# Fitting a minibinder to a Rap1a immunity protein domain

How can a small protein cover a greasy surface while satisfying the polar groups along its edge? That is the problem posed by this largely helical site on a Rap1a immunity protein domain-containing protein from Rhodobacterales. Methionines and other nonpolar residues lie beside threonines, amides and a glutamate, which need new partners when a binder displaces their water.

The target sequence is: MSAICAIYPQESAAEGFTGSEFTEWSEAGQNNYIETSVTMAGMVFSQTHPSVATCINYWYFASASGDSEVKMIRDTVEQYNTAHPSGVILAVILRECPLDS

The starting design, a helical minibinder of 94 residues, is: DEEDPAELARFFARMGERLKEAESEEEIEEILDEIMEEIEENPSSRRYFNKVLMEIASSLSLSQLRFAIRHYARHQPPEQRQQAEDFLDLILAL

Predicted complex (target, then binder):
């Protein structure tokens, strides 16, 4: 088992919204949800884990478009498509910007 | 045309200052609605807004932040709103 498997929410895949349903959305819809999710994470972390919020700003918002970051997140959600996309997105954020960063 | 990146940055910086100075949920709602109107007219400006939001979030009270984030989530397309609120709950549990 890789460390990535330890941080993905594997047990929540059974019933609600999953990555399989998410990947059926339009690309624009997928991008919107990812952007929304990263933004909300950054806002909460700015109060609870300020170093993570700073890291998100440098990692995710450094480029003018964010196209490569968004694509990487979409691909990761597709790879773990039995899990809830929210859990996968959070796991990617914390992989890029660990809580002790 | 007002699509100049510098003008967009100034617009969202002004919106950020207004958000920090807001004293009520009604003021926050009005400001966010103006911002969402700008994003609707120019979708590329969304990243400027999101960056400003992140930069000022630590200056808001916790209750103001929770209101602003839920309002932002509720402005998402109808099919995404529940998922956005679920993500918020996940993050707040950390």
């Amino acid at each position: 088992m890789s460390a990535i498997c330890a941080i993905y929410p594997q047990e929540s895949a059974a019933e609600g919204f999953t990555g399989s349903e998410f990947t059926e959305w339009s690309e624009a819809g997928q991008n919107n949800y990812i952007e929304t999710s990263v933004t909300m994470a950054g806002m909460v972390f700015s109060q609870t884990h300020p170093s993570v919020a700073t890291c998100i700003n440098y990692w995710y918002f450094a480029s003018a478009s964010g196209d490569s970051e968004v694509k990487m997140i979409r691909d990761t959600v597709e790879q773990y498509n039995t899990a809830h996309p929210s859990g996968v997105i959070l796991a990617v954020i914390l992989r890029e910007c660990p809580l002790d960063s | 045309d007002e699509e100049d990146p510098a003008e967009l940055a100034r617009f969202f910086a002004r919106m950020g200052e207004r958000l920090k100075e807001a004293e009520s949920e009604e003021e926050i709602e009005e400001i966010l609605d103006e911002i969402m109107e700008e994003i609707e007219e120019n979708p590329s400006s969304r990243r400027y807004f999101n960056k400003v939001l992140m930069e000022i979030a630590s200056s808001l009270s916790l209750s103001q932040l929770r209101f602003a984030i839920r309002h932002y989530a509720r402005h998402q397309p109808p099919e995404q709103r529940q998922q956005a609120e679920d993500f918020l709950d996940l993050i707040l549990a950390l």

The binder meets the site with its third, fourth and fifth helices and the adjoining loops. Each design below introduces mutations into the binder and is compared with the best design so far. All structures and binding effects described here are predicted by computation, not measured.

## 1. Leu94Ile

Leu94, the binder's C-terminal residue, rests against target Phe45 and Leu90. The Leu94Ile variant looks, in prediction, like neither a better nor a worse binder than the starting design. Isoleucine reaches the same residues, suggesting that this patch accepts either branching pattern. The starting design stays.

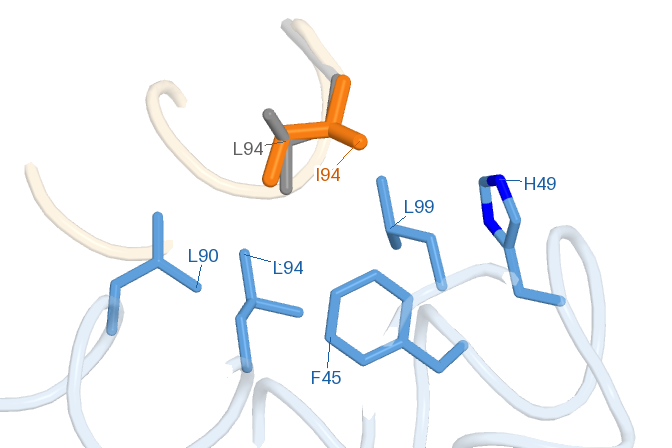
Leu94Ile is shown with the old side chain in gray, the new one in orange, and target residues including Phe45 and Leu90 in blue. Throughout, dashed lines are the polar contacts of just the one model drawn; the text goes by what most predictions agree on, which may be fewer bonds.

## 2. Arg46Phe

On binder helix 3, Arg46 hydrogen-bonds to target Asn32 and Thr36 and lies against Glu35. Carrying Arg46Phe, the binder is predicted to be weaker than the starting design. The ring touches target Glu35 and Thr36 but cannot replace the hydrogen bonds, probably a poor trade on such a polar surface.

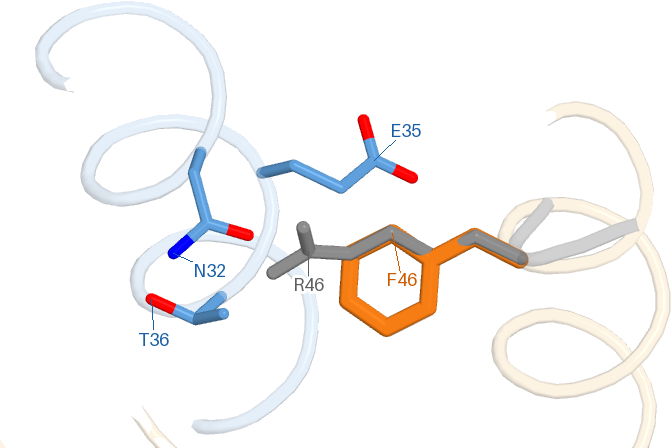
Arg46Phe is shown beside target Asn32, Glu35 and Thr36.

## 3. Arg47Leu

The binder's Arg47 forms a salt bridge with target Glu35, hydrogen-bonds to the Tyr60 backbone, and lies along Tyr60, Phe61, Ala64 and Ser65. As long as Arg47Leu is included, the binder is expected to underperform the starting design. Leucine retains only the contact with target Phe61, apparently lacking the reach and polar tip needed for the rest.

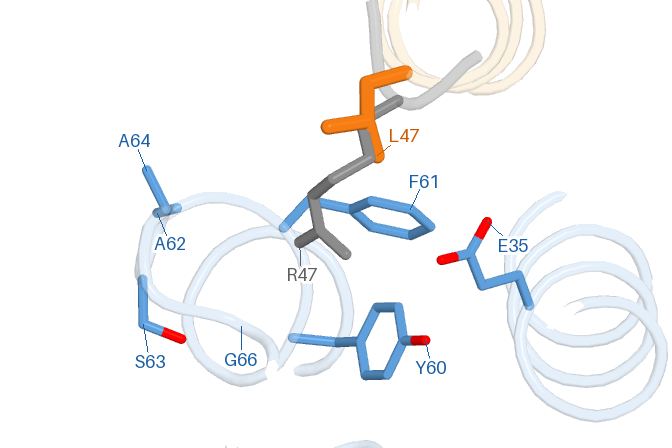
Arg47Leu is shown with target residues including Glu35, Tyr60, Phe61 and Ala64.

## 4. Ala84Gln

Ala84, on binder helix 5, only grazes target Tyr33, Thr36 and Met40. The modelled Ala84Gln variant looks like a worse binder than the starting design. Glutamine settles against target Tyr33 and Thr36, and binder Asp86 gains a hydrogen bond to target His84, but binder Arg46 loses its bond to Thr36. The larger side chain may crowd an already occupied area.

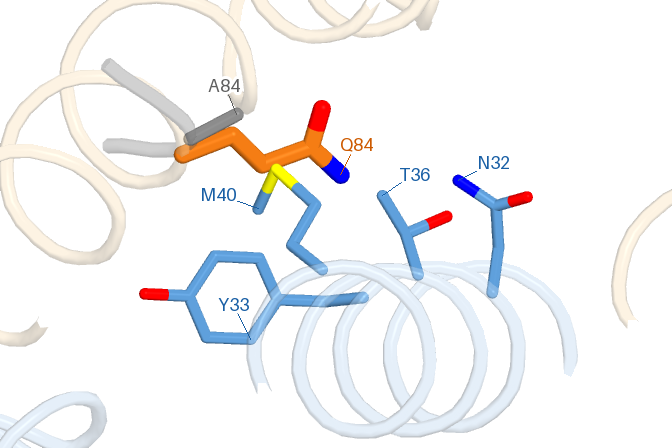
Ala84Gln is shown near target Asn32, Tyr33, Thr36 and Met40.

## 5. Arg46Lys + Ile91Val

Binder Arg46 bonds to target Asn32 and Thr36, while Ile91 on helix 5 sits against target Ala41, Val44 and Leu90. Carrying Arg46Lys + Ile91Val, the binder is predicted to be stronger than the starting design, and it becomes the best design so far.

Lysine keeps the positive charge and the bond to target Asn32. Valine keeps isoleucine's partners and adds target Phe45, so the smaller side chain may seat more comfortably. Both mutations are carried forward, though neither can be credited alone.

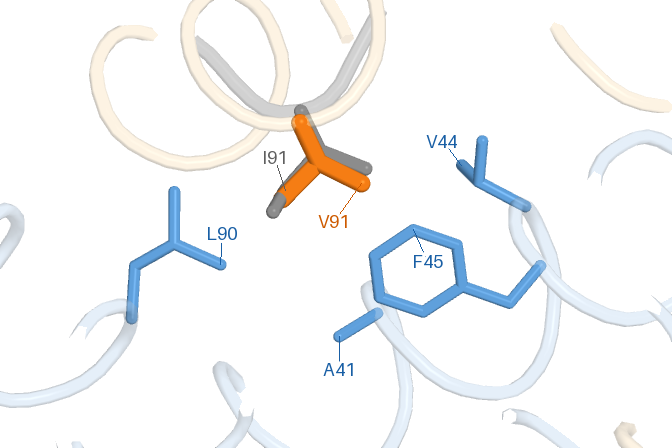
Ile91Val is shown among target Ala41, Val44, Phe45 and Leu90.

## 6. Ala73Pro + Leu88Phe

Ala73 on binder helix 4 and Leu88 on helix 5 both brush target Met40, and Leu88 also skims Val44. With Ala73Pro + Leu88Phe included, the binder is expected to fall far short of the best design so far.

Phenylalanine contacts target Val44, proline finds no lasting partner, and binder Gln80 loses its hold on target Gly29 and Tyr33. Proline, which lacks a backbone amide hydrogen, may distort the helix, although the bulky ring could also be responsible.

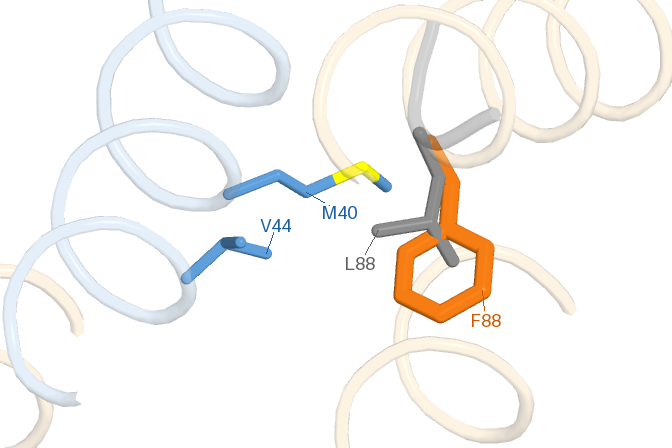
Leu88Phe is shown next to target Met40 and Val44.

## 7. Leu94Ile

This mutation returns in the Lys46 and Val91 background, where binder Leu94 still touches target Phe45 and Leu90. The Leu94Ile variant is predicted to bind neither better nor worse than the best design so far. Isoleucine keeps those partners and adds target Leu99, showing that an extra contact need not bring a predicted gain. Leucine stays.

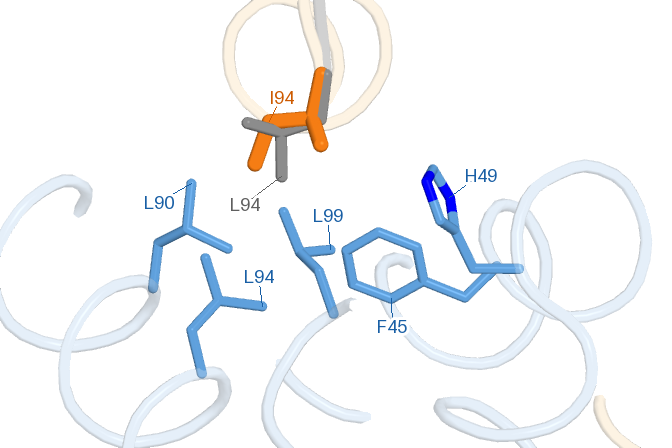
Leu94Ile is shown with target residues including Phe45, Leu90 and Leu99.

## 8. Leu94Asn

Here the same binder leucine, lying on target Phe45 and Leu90, becomes a polar amide. Carrying Leu94Asn, the binder is computed to be weaker than the best design so far. Asparagine leaves target Phe45 and scarcely reaches Leu90. Taken with the isoleucine results, this suggests that nonpolar character matters more here than exact shape.

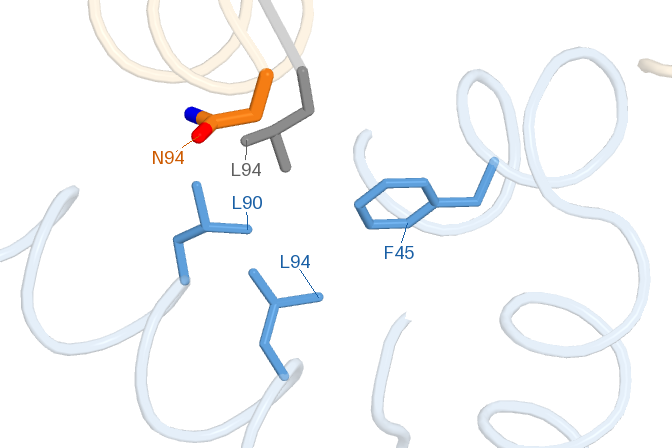
Leu94Asn is shown beside the target's Phe45, Leu90 and Leu94.

## 9. Asn50Leu + Ser58Gln

On binder helix 3, Asn50 hydrogen-bonds to target Glu35 and Thr39 and touches Phe61, while Ser58 lightly brushes target Ser46 and Gln47. As long as Asn50Leu + Ser58Gln is included, the binder is expected to underperform the best design so far by a wide margin.

Leucine still meets target Thr39 and Phe61, without the hydrogen bonds, and glutamine leans on target Ser46. Covering polar groups without bonding to them is a plausible cost, but the two mutations are not tested separately.

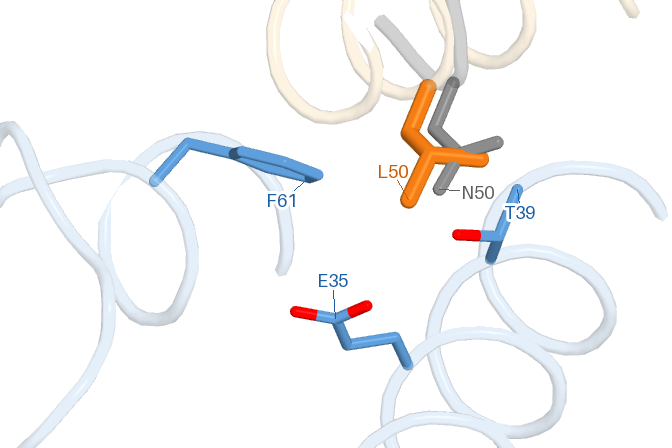
Asn50Leu is shown with target Glu35, Thr39 and Phe61.

## 10. Leu65Ala

Leu65, on binder helix 4, lies against target Met43 and Gln47. The Leu65Ala variant looks, in prediction, like a better binder than the best design so far, and the mutation is carried forward. Alanine keeps only the Gln47 contact, while elsewhere binder Leu90 meets target Leu90 again. Less bulk might let the helices settle, but the contacts do not clearly explain the gain.

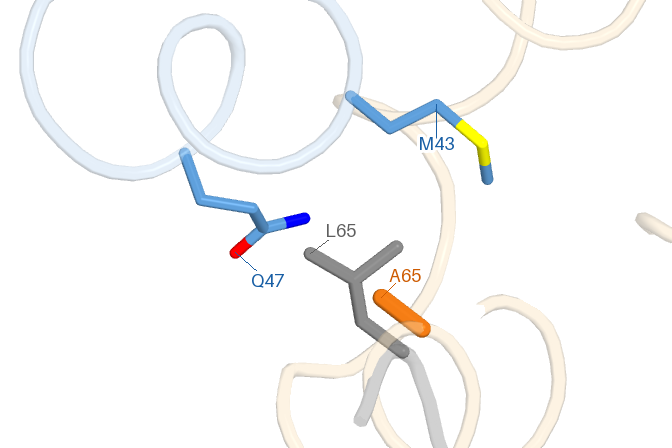
Leu65Ala is shown next to target Met43 and Gln47.

## 11. Lys46Asn + Ala73Trp

Binder Lys46 now bonds to both Asn32 and Thr36 of the target, and binder Ala73 just reaches target Met40. Carrying Lys46Asn + Ala73Trp, the binder is predicted to be far weaker than the best design so far.

Asparagine loses those bonds. Tryptophan spreads over target Tyr33, Thr36, Ser37 and Met40, while binder Tyr72 loses Met40 and binder Gln76 loses Thr36. The short amide, the displacement of neighbors by the ring, or both may be to blame.

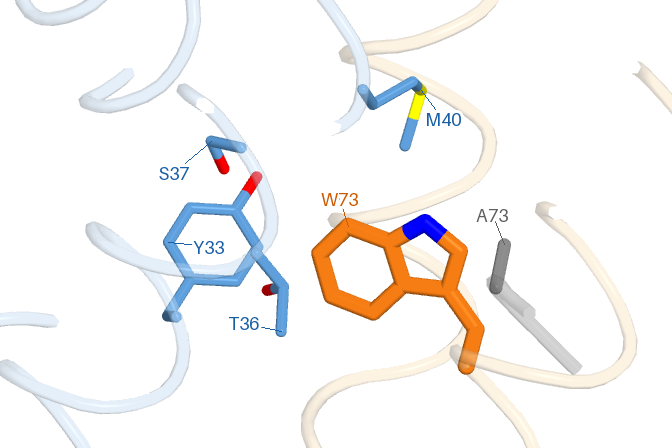
Ala73Trp is shown against target Tyr33, Thr36, Ser37 and Met40.

## 12. Lys51Tyr

Lys51, on binder helix 3, makes only glancing contact with target Asn57 and Phe61. With Lys51Tyr included, the binder is expected to underperform the best design so far. Tyrosine finds no stable partner, binder Arg47 loses its bonds to target Glu35 and Tyr60, and binder Lys46 loses target Thr36. The cost may therefore be indirect, arising from a shift in how the helix sits.

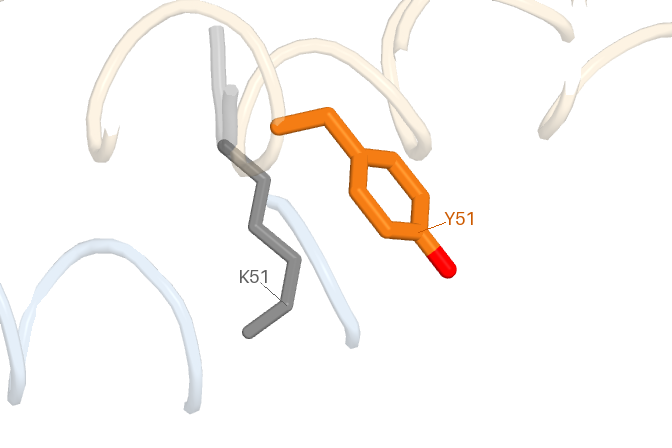
Lys51Tyr is shown with the old binder laid onto the new pose and no target residue near enough to draw.

## 13. Arg47Glu

Binder Arg47 pairs with target Glu35 and now bonds to the target backbone at Tyr60, Ser63 and Ala64. The modelled Arg47Glu variant looks like a worse binder than the best design so far. Glutamate merely grazes target Phe61, and binder Lys46 and Asn50 also lose hydrogen bonds. Like leucine, glutamate cannot supply arginine's hydrogen-bond donors, and repulsion from target Glu35 may contribute too.

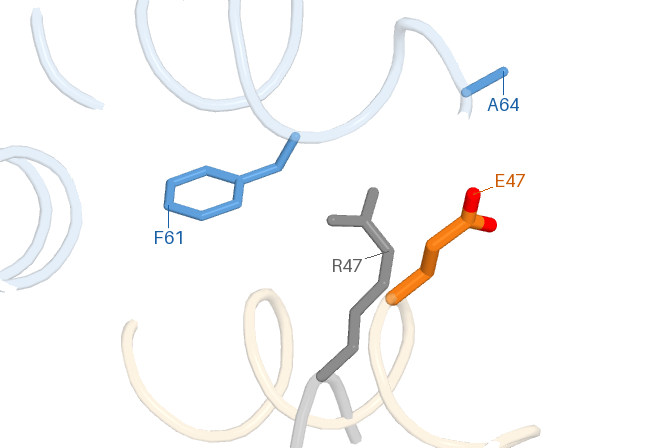
Arg47Glu is shown near target Phe61 and Ala64, with the old binder superimposed on the new pose.

## 14. Phe87Arg

Phe87, on binder helix 5, nestles among target Ser37, Met40, Ala41, Ser86, Ile89 and Leu90. Carrying Phe87Arg, the binder is predicted to be much weaker than the best design so far. Arginine hydrogen-bonds to target Ser37 and the Tyr33 backbone but abandons Ala41, Ile89 and Leu90. The new bonds probably cannot repay the lost nonpolar packing and the cost of burying a charge.

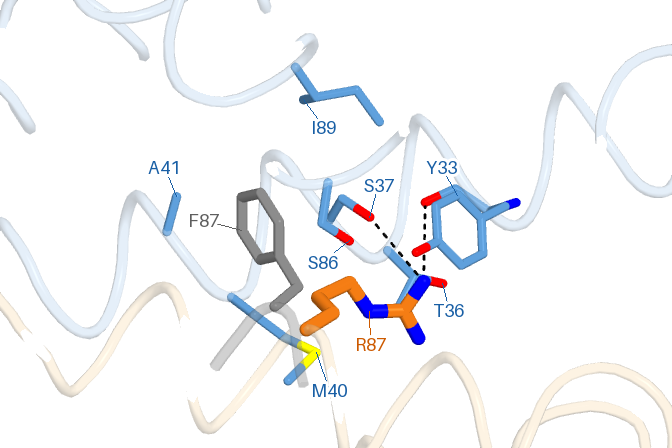
Phe87Arg is shown among target residues including Tyr33, Ser37, Met40 and Ile89.

## 15. Leu62Met + Gln76Trp

Leu62 on binder helix 4 hardly reaches target Gln47, while Gln76, in the following loop, hydrogen-bonds to target Asn32 and Thr36. As long as Leu62Met + Gln76Trp is included, the binder is expected to trail the best design so far by a large margin.

Methionine rests on target Gln47, and tryptophan covers target Tyr33, Thr36 and Met40. The bonds from Gln76 disappear, as do those from binder Gln80 to target Gly29 and Asn32. Disruption of this polar network is a likely cause, though methionine's share is unknown.

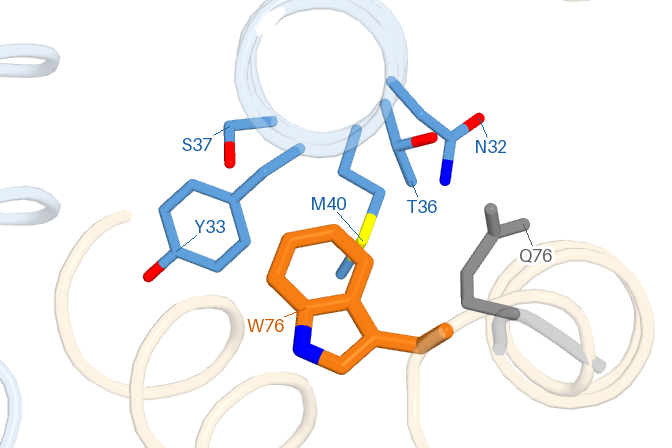
Gln76Trp is shown with target residues including Asn32, Tyr33, Thr36 and Met40.

## 16. Asp86Asn + Phe87Leu

Binder Asp86 skims target His84, and neighboring Phe87 fills the pocket between target Met40 and Leu90. The Asp86Asn + Phe87Leu variant looks, in prediction, like a far worse binder than the best design so far.

Asparagine remains just as peripheral, while leucine keeps only target Ser37 and Met40. An underfilled pocket would fit the Phe87Arg result, although removing the aspartate's charge may also matter.

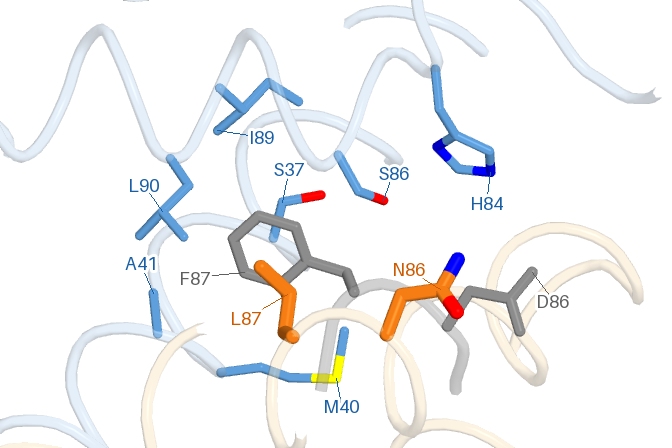
Asp86Asn + Phe87Leu is shown with target residues including Ser37, Met40, His84 and Leu90.

## 17. Met54Phe

Met54, on binder helix 3, fits against target Gly42, Ile56 and Phe61. Carrying Met54Phe, the binder is computed to be weaker than the best design so far. The ring keeps these partners and adds target Asn57, so the contacts do not explain the decline. A flexible methionine may simply follow this surface better than a rigid ring.

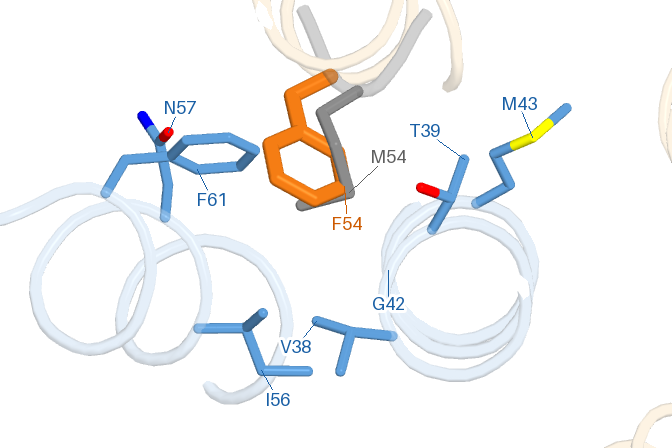
Met54Phe is shown among target residues including Gly42, Ile56, Asn57 and Phe61.

## 18. Leu62Pro

Leu62 sits at the start of binder helix 4, in faint contact with target Gln47. With Leu62Pro included, the binder is expected to outbind the best design so far, and the mutation is carried forward.

Proline touches target Gln47 just as faintly, so the contacts offer no explanation. Proline is often well tolerated in a helix's first turn, unlike at a later position such as binder 73, and here it may steady the backbone.

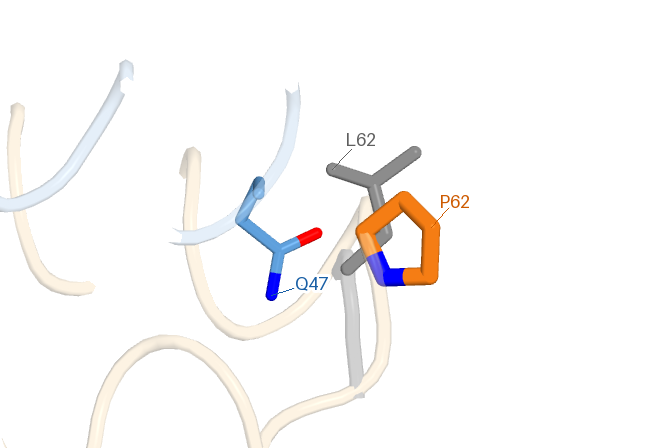
Leu62Pro is shown near target Gln47.

## 19. Tyr72Met

Tyr72, on binder helix 4, lies across target Thr36, Thr39 and Met40. The modelled Tyr72Met variant looks like neither a better nor a worse binder than the best design so far, so tyrosine stays. Methionine still covers target Thr39 and Met40, which may be enough. Binder Arg47 and Asn50 lose their bonds to target Glu35, suggesting that those particular bonds are not indispensable.

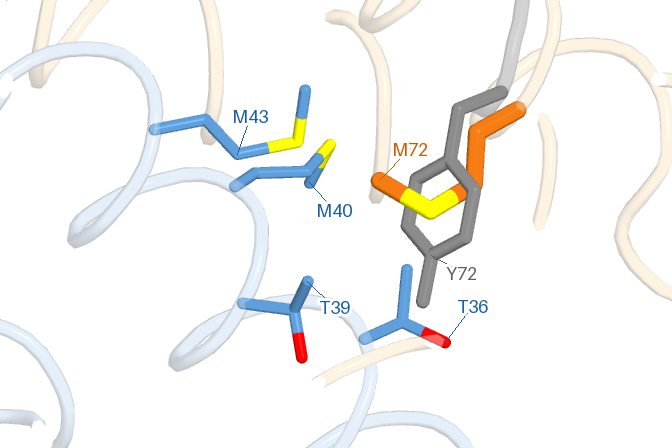
Tyr72Met is shown beside target Thr36, Thr39, Met40 and Met43.

## What this target wants from a binder

The best design overall is design 18, which carries Arg46Lys + Leu62Pro + Leu65Ala + Ile91Val. It is predicted to bind far better than the starting design, and its interface is modelled with confidence.

Its sequence is: DEEDPAELARFFARMGERLKEAESEEEIEEILDEIMEEIEENPSSKRYFNKVLMEIASSLSPSQARFAIRHYARHQPPEQRQQAEDFLDLVLAL

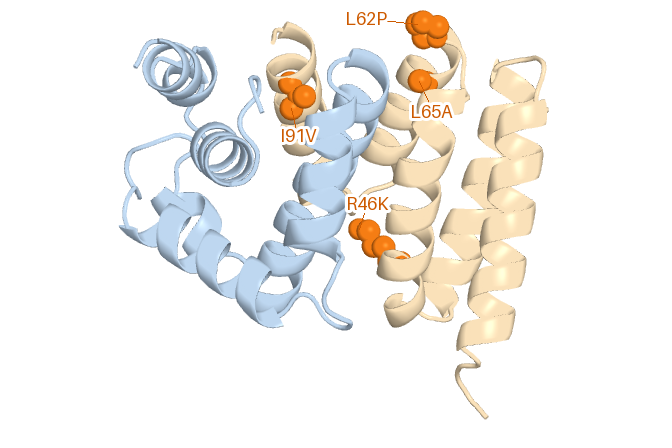
The whole final complex is shown with the target in pale blue, the binder in pale orange, and the side chains that differ from the start as orange spheres.

On the nonpolar surface, the predictions favor phenylalanine at binder position 87, reaching from target Met40 and Ala41 to Ile89 and Leu90. They prefer methionine to phenylalanine at binder 54 and accept leucine or isoleucine at 94, valine at 91, and tyrosine or methionine at 72. Binder Leu53, Ile69, Leu90 and Leu92 also cover this surface but are never varied.

Along the polar edge, the predictions favor hydrogen-bonding side chains on the binder: lysine or arginine at 46, and arginine at 47 to reach the target backbone around Tyr60. They also support keeping the amides at binder 50 and 76, though that evidence comes from paired mutations. Away from these anchors, they favor a small alanine at binder 65 and a proline opening helix 4.

The predictions disfavor charge at binder 87, charge reversal at 47, a polar amide at 94, and trading the edge's hydrogen bonds for nonpolar contact. They also argue against tyrosine at 51, added bulk at 84 and, less directly, proline or tryptophan at 73. Overall, they favor preserving the pocket and the polar network over simply touching more of the target.